Side-chain replacements in a minibinder for an aconitase B domain

The target is the aconitase B HEAT-like domain-containing protein from the Pseudomonas aeruginosa group.

Target sequence: MLTSYLTLMHAAEENGRPCPKLDVIQTQELIALLMNPPAFEEPALYELLRDRVESAPSEASQIKRSFLEAVVDEKIFCPLIGKDCASDLLAEMNK

Starting binder sequence: SSKLYLFLRFLAKQPRREARRFIRELAEAVDAGDVRRIRRVFDKHGPLPTYKPMFDSGRYSDEEIVELFRGLLEEVLQ

The predicted pose of the binder on its target:
């Protein structure tokens, strides 16, 4: 998922085209990677979560919101996304 | 690799002078083996929020972080 999406994003940028946002399936896969990240991939995964998930209202945005709420509520531990970071991302989504 | 892509994308967004300054300062910190200095270079030039999860994760030794950036610099400077 990560390498192939970044390849598509790079190709879209070279052609002056918008890159599609992550859909539901891709967002679920992103969250799985955030929970068990490949070595040194944390910056790329963080940026995808912050910037590339479909905007609300969307099912993908609900999946992102539920994940972030679970981190804030300490129902899950994510090595990349601490409680403060998750709270900030939720605030950005709620505006 | 996604690491190289992200690093190059940041560099491409900078004016040429600022990119050269960033590279020089990063290379000096890497040569010193000084991760705190590497982190400060990222804070000064603006990409620290993106890289903070990696620095703060507790997953990597100082030597591993230095070697990551040495490798990226070698790719950029060849």
């Amino acid at each position: 998922m990560l390498t192939s999406y970044l390849t598509l994003m790079h190709a879209a940028e070279e052609n002056g085209r918008p890159c599609p946002k992550l859909d539901v399936i891709q967002t679920q896969e992103l969250i799985a990677l955030l929970m068990n990240p490949p070595a040194f991939e944390e910056p790329a995964l963080y940026e995808l979560l912050r910037d590339r998930v479909e905007s609300a209202p969307s099912e993908a945005s609900q999946i992102k919101r539920s994940f972030l709420e679970a981190v804030v509520d300490e129902k899950i531990f994510c090595p990349l996304i601490g409680k403060d970071c998750a709270s900030d991302l939720l605030a950005e989504m709620n505006k | 690799s996604s690491k190289l892509y992200l690093f190059l994308r940041f560099l491409a967004k900078q004016p040429r002078r600022e990119a050269r300054r960033f590279i020089r300062e990063l290379a000096e910190a890497v040569d010193a083996g000084d991760v705190r200095r590497i982190r400060r270079v990222f804070d000064k030039h603006g990409p620290l929020p993106t890289y903070k999860p990696m620095f703060d994760s507790g997953r990597y030794s100082d030597e591993e972080i230095v070697e990551l950036f040495r490798g990226l610099l070698e790719e950029v400077l060849q």

None of these binders has been made or assayed, so every structure and binding effect is a computed prediction.

Problem. If we introduce P53G/L68F into the starting binder, does predicted binding go down?

Solution. No, it goes up greatly. In binder helix 4, Pro53 rests against target Tyr46 and Leu80, whereas glycine only grazes target Glu42 and Leu80. In helix 5, Phe68 meets target Phe40 as leucine does, and pairing aromatic rings may improve the fit. Binder Lys3 gains a salt bridge to target Glu41, while binder Ser2 loses its hydrogen bond there. Neither replacement can claim the gain alone. This candidate becomes the parent sequence, the best so far and the basis for further changes.

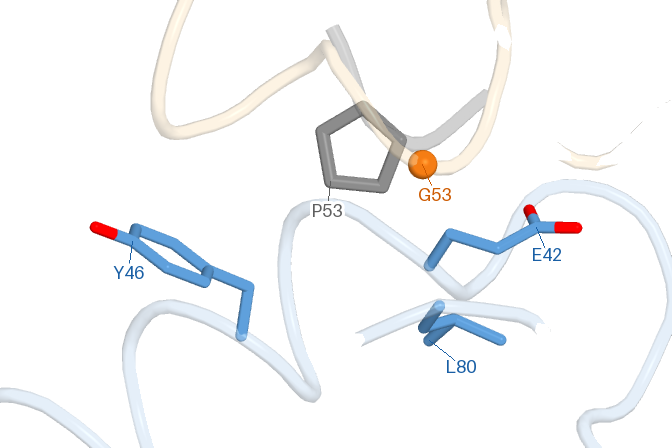
P53G beside target Glu42, Tyr46 and Leu80, with the old side chain gray, the new one orange and target residues blue. Each close-up shows one of several predicted models, with close polar atoms joined by dashes; the text follows the consensus of the predictions, so the two can differ.

Problem. Where does Y5L/M54K stand relative to the parent sequence in predicted binding?

Solution. Far behind. The parent's Tyr5, in helix 1, touches target His10 and hydrogen-bonds to target Glu13, a bond leucine cannot make. Its Met54, in helix 4, lies against target Phe40, where lysine would bring a charge to a hydrophobic contact. Either change could be why the candidate has no reliable placement on the target. The parent stays.

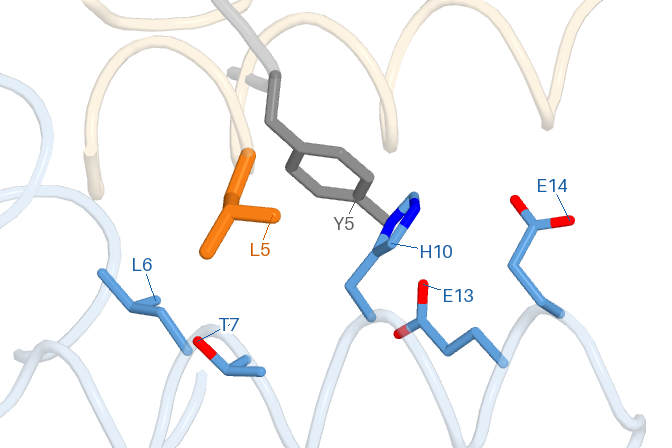
Y5L near target Leu6, His10 and Glu13.

Problem. Is Y5K/R9Y/T50I predicted to bind more strongly?

Solution. No, it appears to bind much more weakly, and its position on the target is uncertain. These replacements remove the groups through which binder Tyr5 hydrogen-bonds to target Glu13, binder Arg9 forms salt bridges with Glu13 and Glu47, and binder Thr50 hydrogen-bonds to Glu47. Losing so many partners for an acidic surface plausibly matters, though the blame cannot be divided. The candidate is dropped.

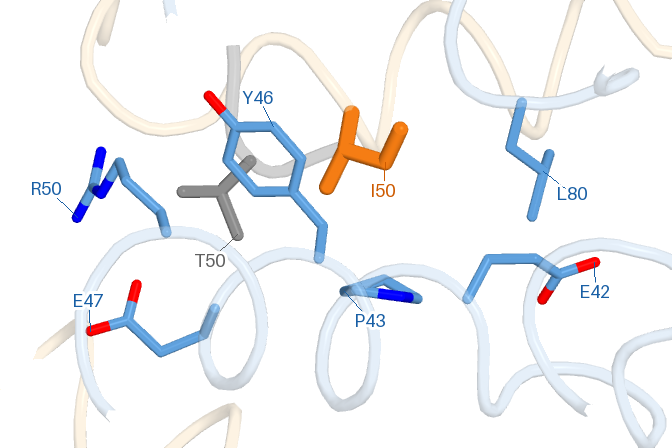
T50I among target Pro43, Tyr46, Glu47 and Arg50.

Problem. A quick check on F10L/P15I/E64Q: predicted gain, loss or wash?

Solution. A gain. In helix 1, Phe10 has no steady target contact and leucine only brushes target Glu47, while position 15 has none with either residue. Position 64, in helix 5, skims target Phe40 before and after. Binder Pro49 gains contact with target Tyr46. Removing a proline may steady helix 1, but the contacts explain little and the replacements are not separated. All three enter the parent sequence.

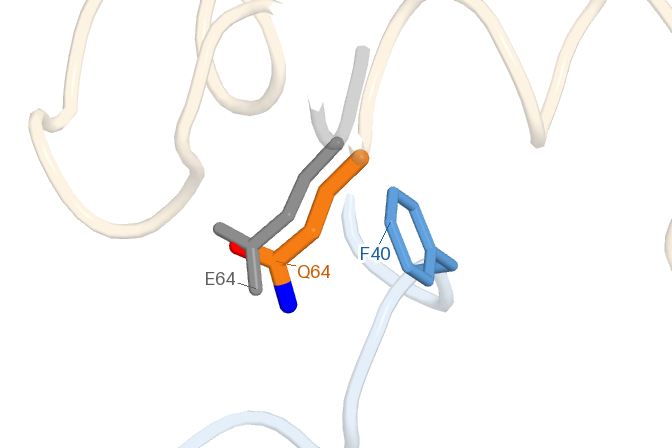
E64Q next to target Phe40.

Problem. If we introduce F7I, does predicted binding go down?

Solution. Yes, it drops steeply, and the candidate cannot be placed with confidence. Binder Phe7, in helix 1, makes no lasting target contact in this parent, so no lost interaction accounts for the result. The ring might support the binder's own structure in this arrangement. The parent is unchanged.

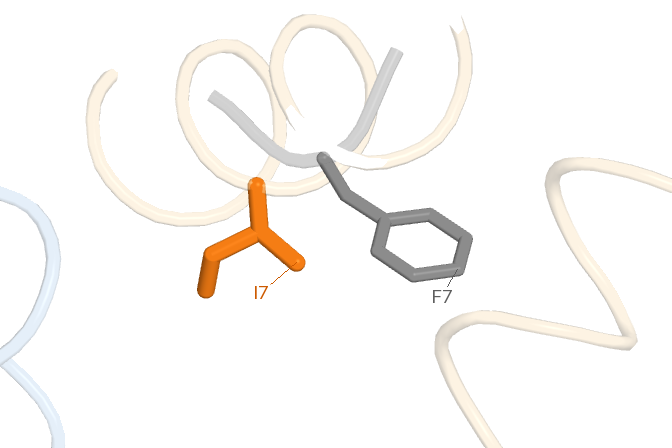
F7I, with the variant laid onto the earlier design's pose and no target residue close enough to be drawn.

Problem. Where does E18M stand against the parent sequence in predicted binding?

Solution. Ahead. Binder position 18 lies in a loop and has no steady target contact as either residue, so the effect seems indirect. The binder does shift on the target. Binder Lys3 leaves target Phe40 for Thr3, and binder Tyr5 lets go of target His10 and Glu13. Binder Leu6 now touches target Leu6 and forms a backbone hydrogen bond to target His10. This candidate, with its shifted pose, becomes the parent sequence.

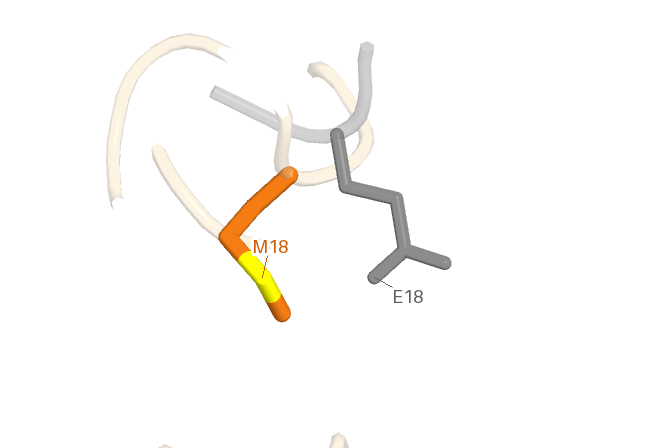
E18M, with the old binder laid onto the new pose and no target residue near enough to be drawn.

Problem. Is L11H/T50L predicted to bind more strongly?

Solution. No, it appears far weaker, with no dependable binding arrangement. In the shifted parent, Leu11 of helix 1 covers target Pro43, Ala44 and Glu47, and Thr50 of helix 4 sits against target Pro43, Tyr46 and Glu47. A polar ring at the first position or a larger side chain at the second could upset this shared patch. Neither is kept.

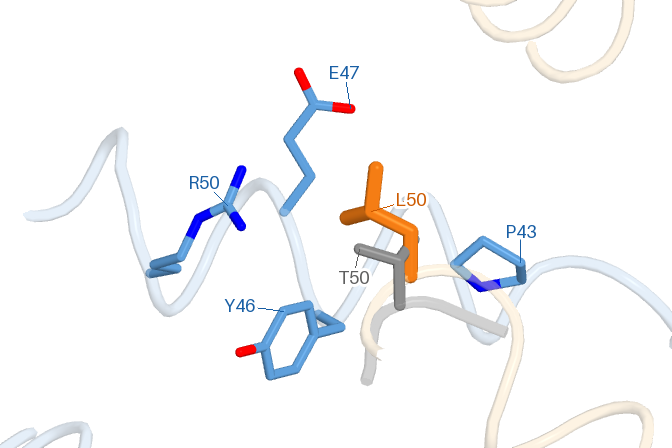
T50L facing target Pro43, Tyr46, Glu47 and Arg50.

Problem. Is L11F a predicted gain, loss or wash?

Solution. A large loss. Binder Phe11 still reaches target Pro43 and Ala44 but lacks leucine's contact with Glu47. Binder Thr50 also loses target Glu47, and binder Gln64 loses target Phe40, although new contacts form elsewhere. The rigid ring probably fits this spot poorly and displaces its neighbors, so being hydrophobic seems insufficient here. The parent keeps Leu11.

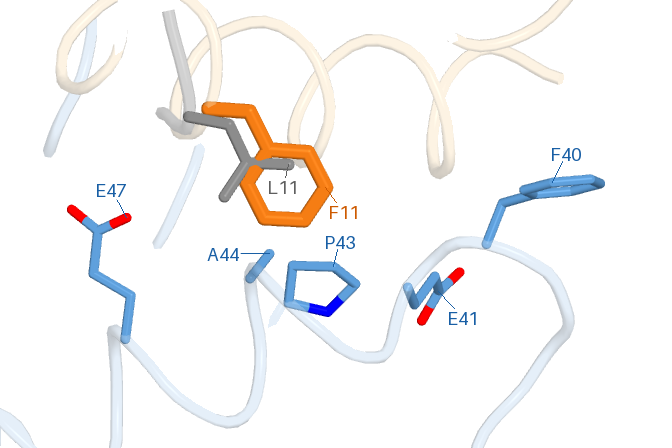
L11F beside target Pro43, Ala44 and Glu47.

Problem. If we introduce L4W/R9T/F68L, does predicted binding go down?

Solution. Yes, sharply, and no trustworthy placement emerges. The parent's Arg9 lies against target His10 and forms a salt bridge with target Glu14, which short, neutral threonine cannot do. Binder Leu4 is at the fringe of target Phe40, where tryptophan adds considerable bulk, and F68L removes an aromatic partner of that same residue. Any of these could contribute. The parent stands.

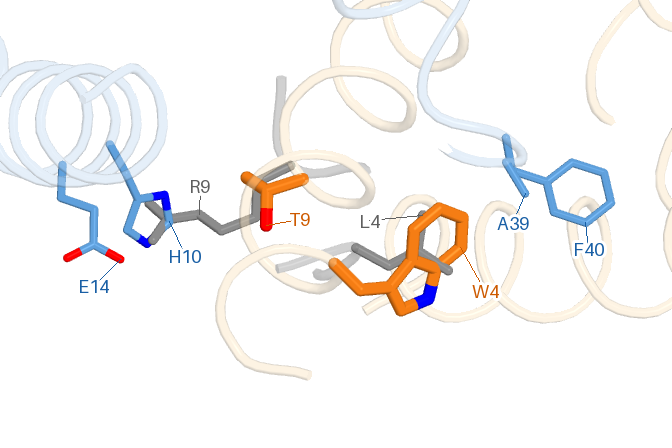
R9T and L4W with target His10, Glu14, Ala39 and Phe40.

Problem. Where does F68M stand relative to the parent sequence in predicted binding?

Solution. Far behind. Binder Met68 still touches target Phe40, but binder Leu11 and Thr50 both lose target Glu47, while other contacts appear along helix 1. A flexible chain may seat the binder less well than a flat ring. This single replacement supports an aromatic preference at position 68, in line with the weaker designs that carry leucine there. Phe68 stays.

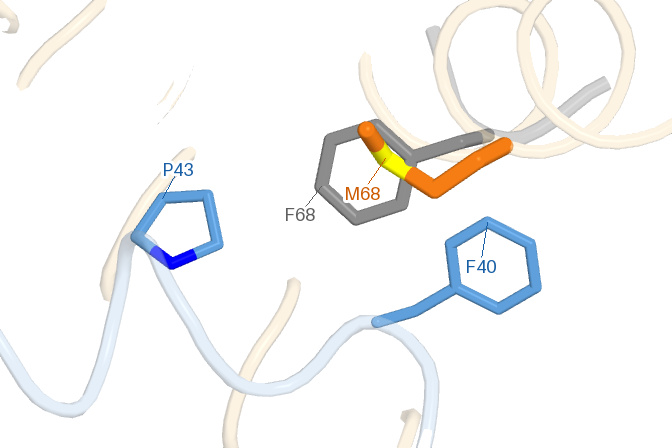
F68M near target Phe40 and Pro43.

Problem. Is R59E predicted to bind more strongly?

Solution. No, it appears much weaker, and where it would sit is unclear. From a binder loop, Arg59 hydrogen-bonds to the backbone of target Pro37 and forms a salt bridge with target Glu42. Glutamate cannot donate that hydrogen bond and would likely repel Glu42. The parent retains arginine.

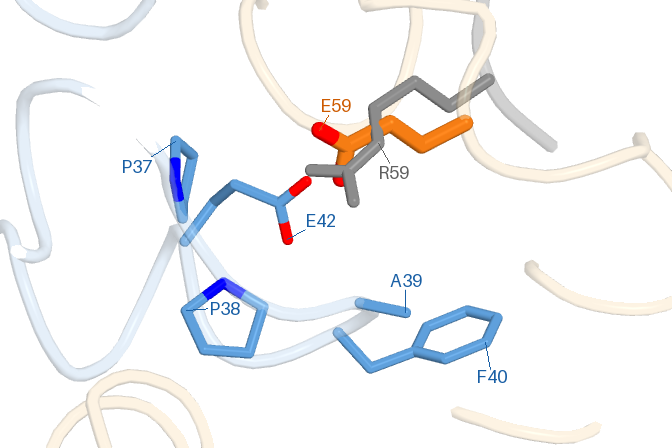
R59E, with the variant laid onto the earlier design's pose, near target Pro37, Phe40 and Glu42.

Problem. For K3R/L11R/Q64M, is the prediction a gain, loss or wash?

Solution. A loss. Where binder Lys3 touches target Thr3, arginine reaches target Leu6 and Leu33 and pairs with Glu41. Binder Arg11 forms a salt bridge with target Glu47 but gives up leucine's contacts with Pro43 and Ala44. Binder Met64 keeps the contact with target Phe40. Binder Arg9 loses its bridge to target Glu14, and binder Leu10 loses target Ala44 and Leu48. The new charge pairs may not repay these losses, though no one replacement is isolated. The candidate is set aside.

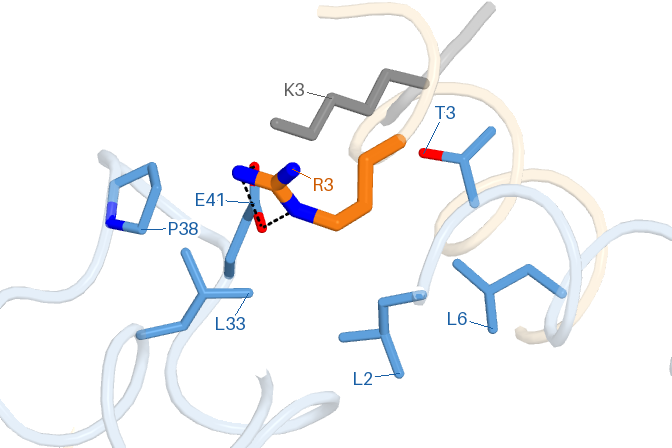
K3R among target Thr3, Leu6, Leu33 and Glu41.

Problem. If we introduce K13N, does predicted binding go down?

Solution. No, it holds about steady. In helix 1, binder Lys13 forms a salt bridge with target Glu13. Asparagine stays in contact and offers a hydrogen bond instead, while binder Arg17 picks up a salt bridge to the same glutamate, perhaps compensating. With no clear advantage to changing, the parent keeps Lys13.

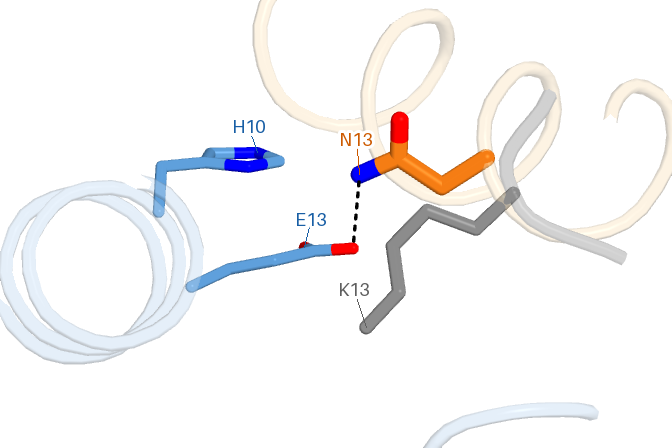
K13N beside target His10 and Glu13.

Problem. Where does Y60L stand against the parent sequence in predicted binding?

Solution. Far behind. Binder Tyr60, a loop residue, nestles against target Ala39, Phe40 and Glu42 and hydrogen-bonds to both the Phe40 backbone and Glu42. Leucine preserves only the nonpolar contact with Phe40, and binder Leu11 and Thr50 lose target Glu47. The site appears to need tyrosine's combination of ring and hydroxyl, so the parent keeps it.

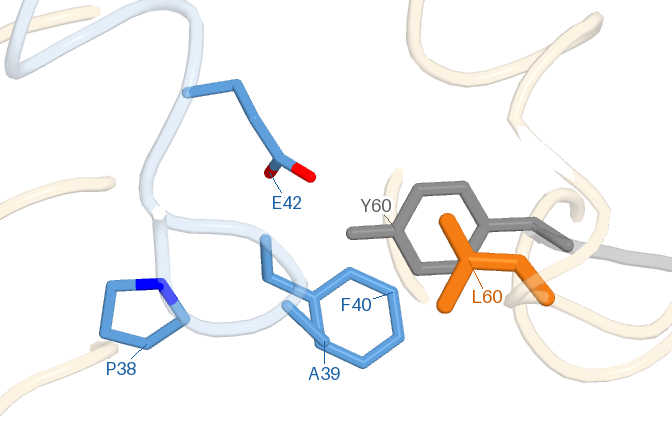
Y60L next to target Ala39, Phe40 and Glu42.

Problem. Is F7K predicted to bind more strongly?

Solution. No, it appears weaker. Since the shift in pose, binder Phe7 lies against target Leu6, Glu41 and Ala44. Lysine keeps these contacts and adds a salt bridge to Glu41, while binder Lys3 loses target Thr3. Holding a charge in these partly nonpolar surroundings may cost more than the bridge returns. The parent is unchanged.

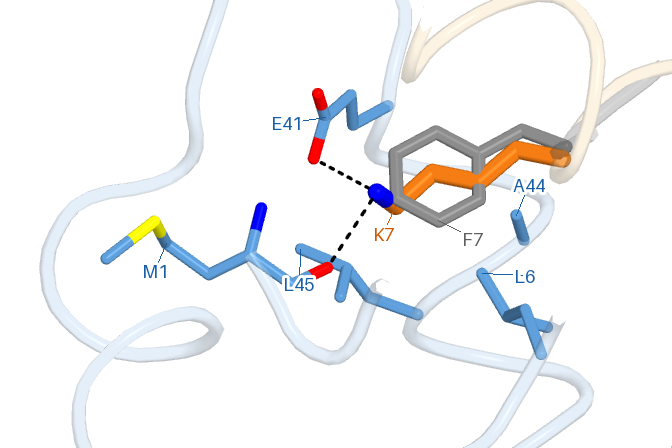
F7K among target Leu6, Glu41 and Ala44.

Problem. Does L6V/Y60G come out as a predicted gain, loss or wash?

Solution. A large loss. Binder Val6, in helix 1, still meets target Leu6 but lacks the backbone hydrogen bond to target His10. Binder Gly60 scarcely reaches target Phe40, and tyrosine's hydrogen bonds are gone. Given Y60L, removing the tyrosine could suffice to explain the result, which leaves valine's own effect unknown. Neither replacement is carried forward.

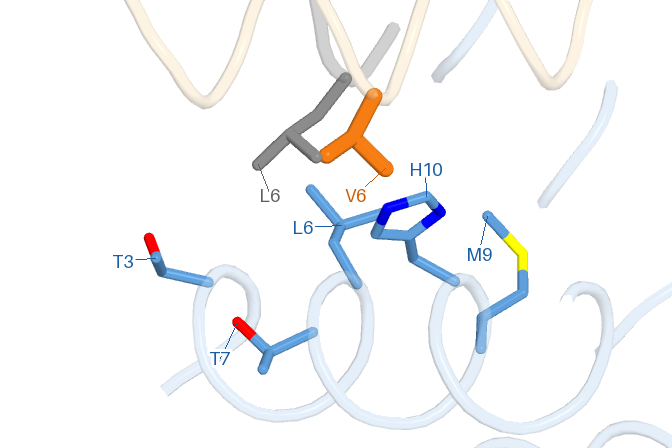
L6V near target Thr3, Leu6 and His10.

Problem. If we introduce F7I into the present parent sequence, does predicted binding go down?

Solution. No, it goes up. Binder Ile7 keeps phenylalanine's contacts with target Glu41 and Ala44 and trades target Leu6 for Leu2. Binder Leu10 takes up target Leu6 while releasing Met9 and Leu48, and binder Lys3 moves from target Thr3 to Glu41. The same replacement fares very badly before E18M, when position 7 has no steady target contact. A compact hydrophobic side chain seems to suit the site it occupies after the shift. This candidate becomes the parent sequence.

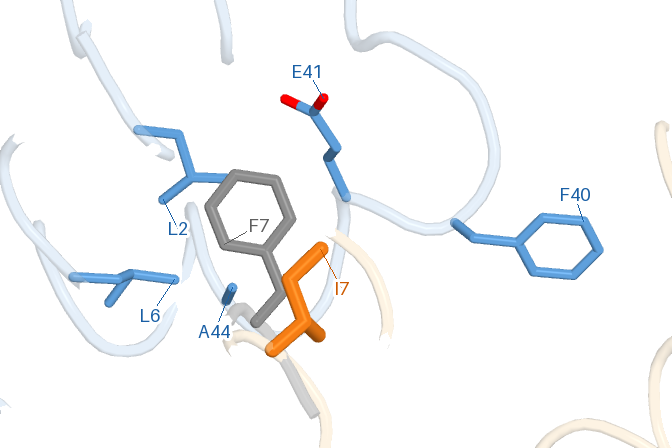
F7I among target Leu2, Leu6, Glu41 and Ala44.

Problem. Where does L4M/Q14R/R36E stand relative to the parent sequence in predicted binding?

Solution. Behind. Binder Met4 gains a contact with target Phe40, and position 36, in helix 3, has no steady target contact either way. In helix 1, Gln14 lightly touches target Glu47 and Arg50, whereas arginine forms a salt bridge with target Asp51 but comes close to the positive Arg50. Repulsion is a plausible cause, although the other replacements may contribute. The parent stays.

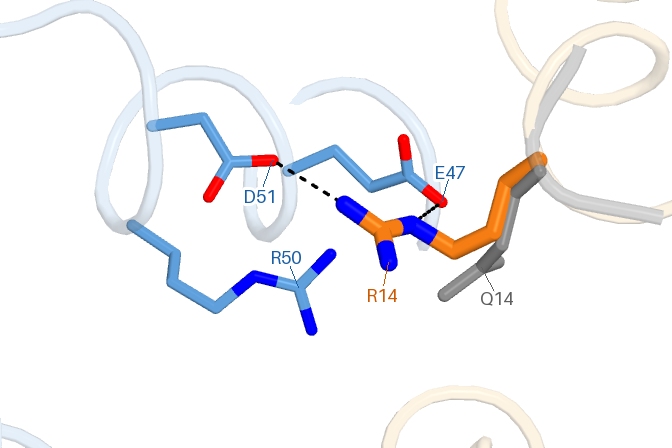
Q14R near target Glu47, Arg50 and Asp51.

The best design overall carries F7I/F10L/P15I/E18M/P53G/E64Q/L68F. It is predicted to bind far better than the starting binder, and its interface is modelled with confidence.

Final binder sequence: SSKLYLILRLLAKQIRRMARRFIRELAEAVDAGDVRRIRRVFDKHGPLPTYKGMFDSGRYSDEQIVEFFRGLLEEVLQ

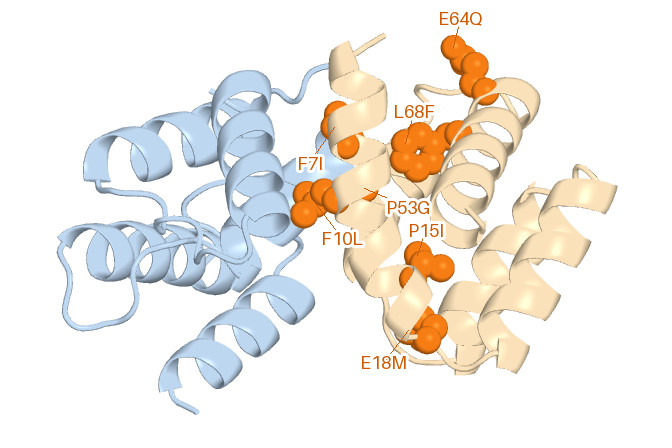
The whole final complex, with the target pale blue, the binder pale orange and side chains that differ from the start shown as orange spheres.

The predictions favor a binder that surrounds target Phe40, with an aromatic ring at binder position 68 and tyrosine at 60, accompanied by Met54 and Gln64. In the same region they favor arginine at 59, which engages the target's Pro37 backbone and Glu42.

Along helix 1, in the final pose, they favor aliphatic side chains of moderate size: isoleucine at 7 against target Leu2 and Ala44, and leucine at 11 against target Pro43 and Glu47. Binder Leu6, Leu10 and Thr50 extend this surface, and binder Lys3, Arg9 and Lys13 pair with target Glu41, Glu14 and Glu13 respectively. These residues are less well tested individually, though position 13 tolerates asparagine.

The predictions argue against a bulky ring at binder position 11, lysine at 7, an acid at 59 and loss of the rings at 60 or 68. More tentatively, they disfavor a positive charge beside target Arg50 and salt bridges bought at the expense of hydrophobic fit.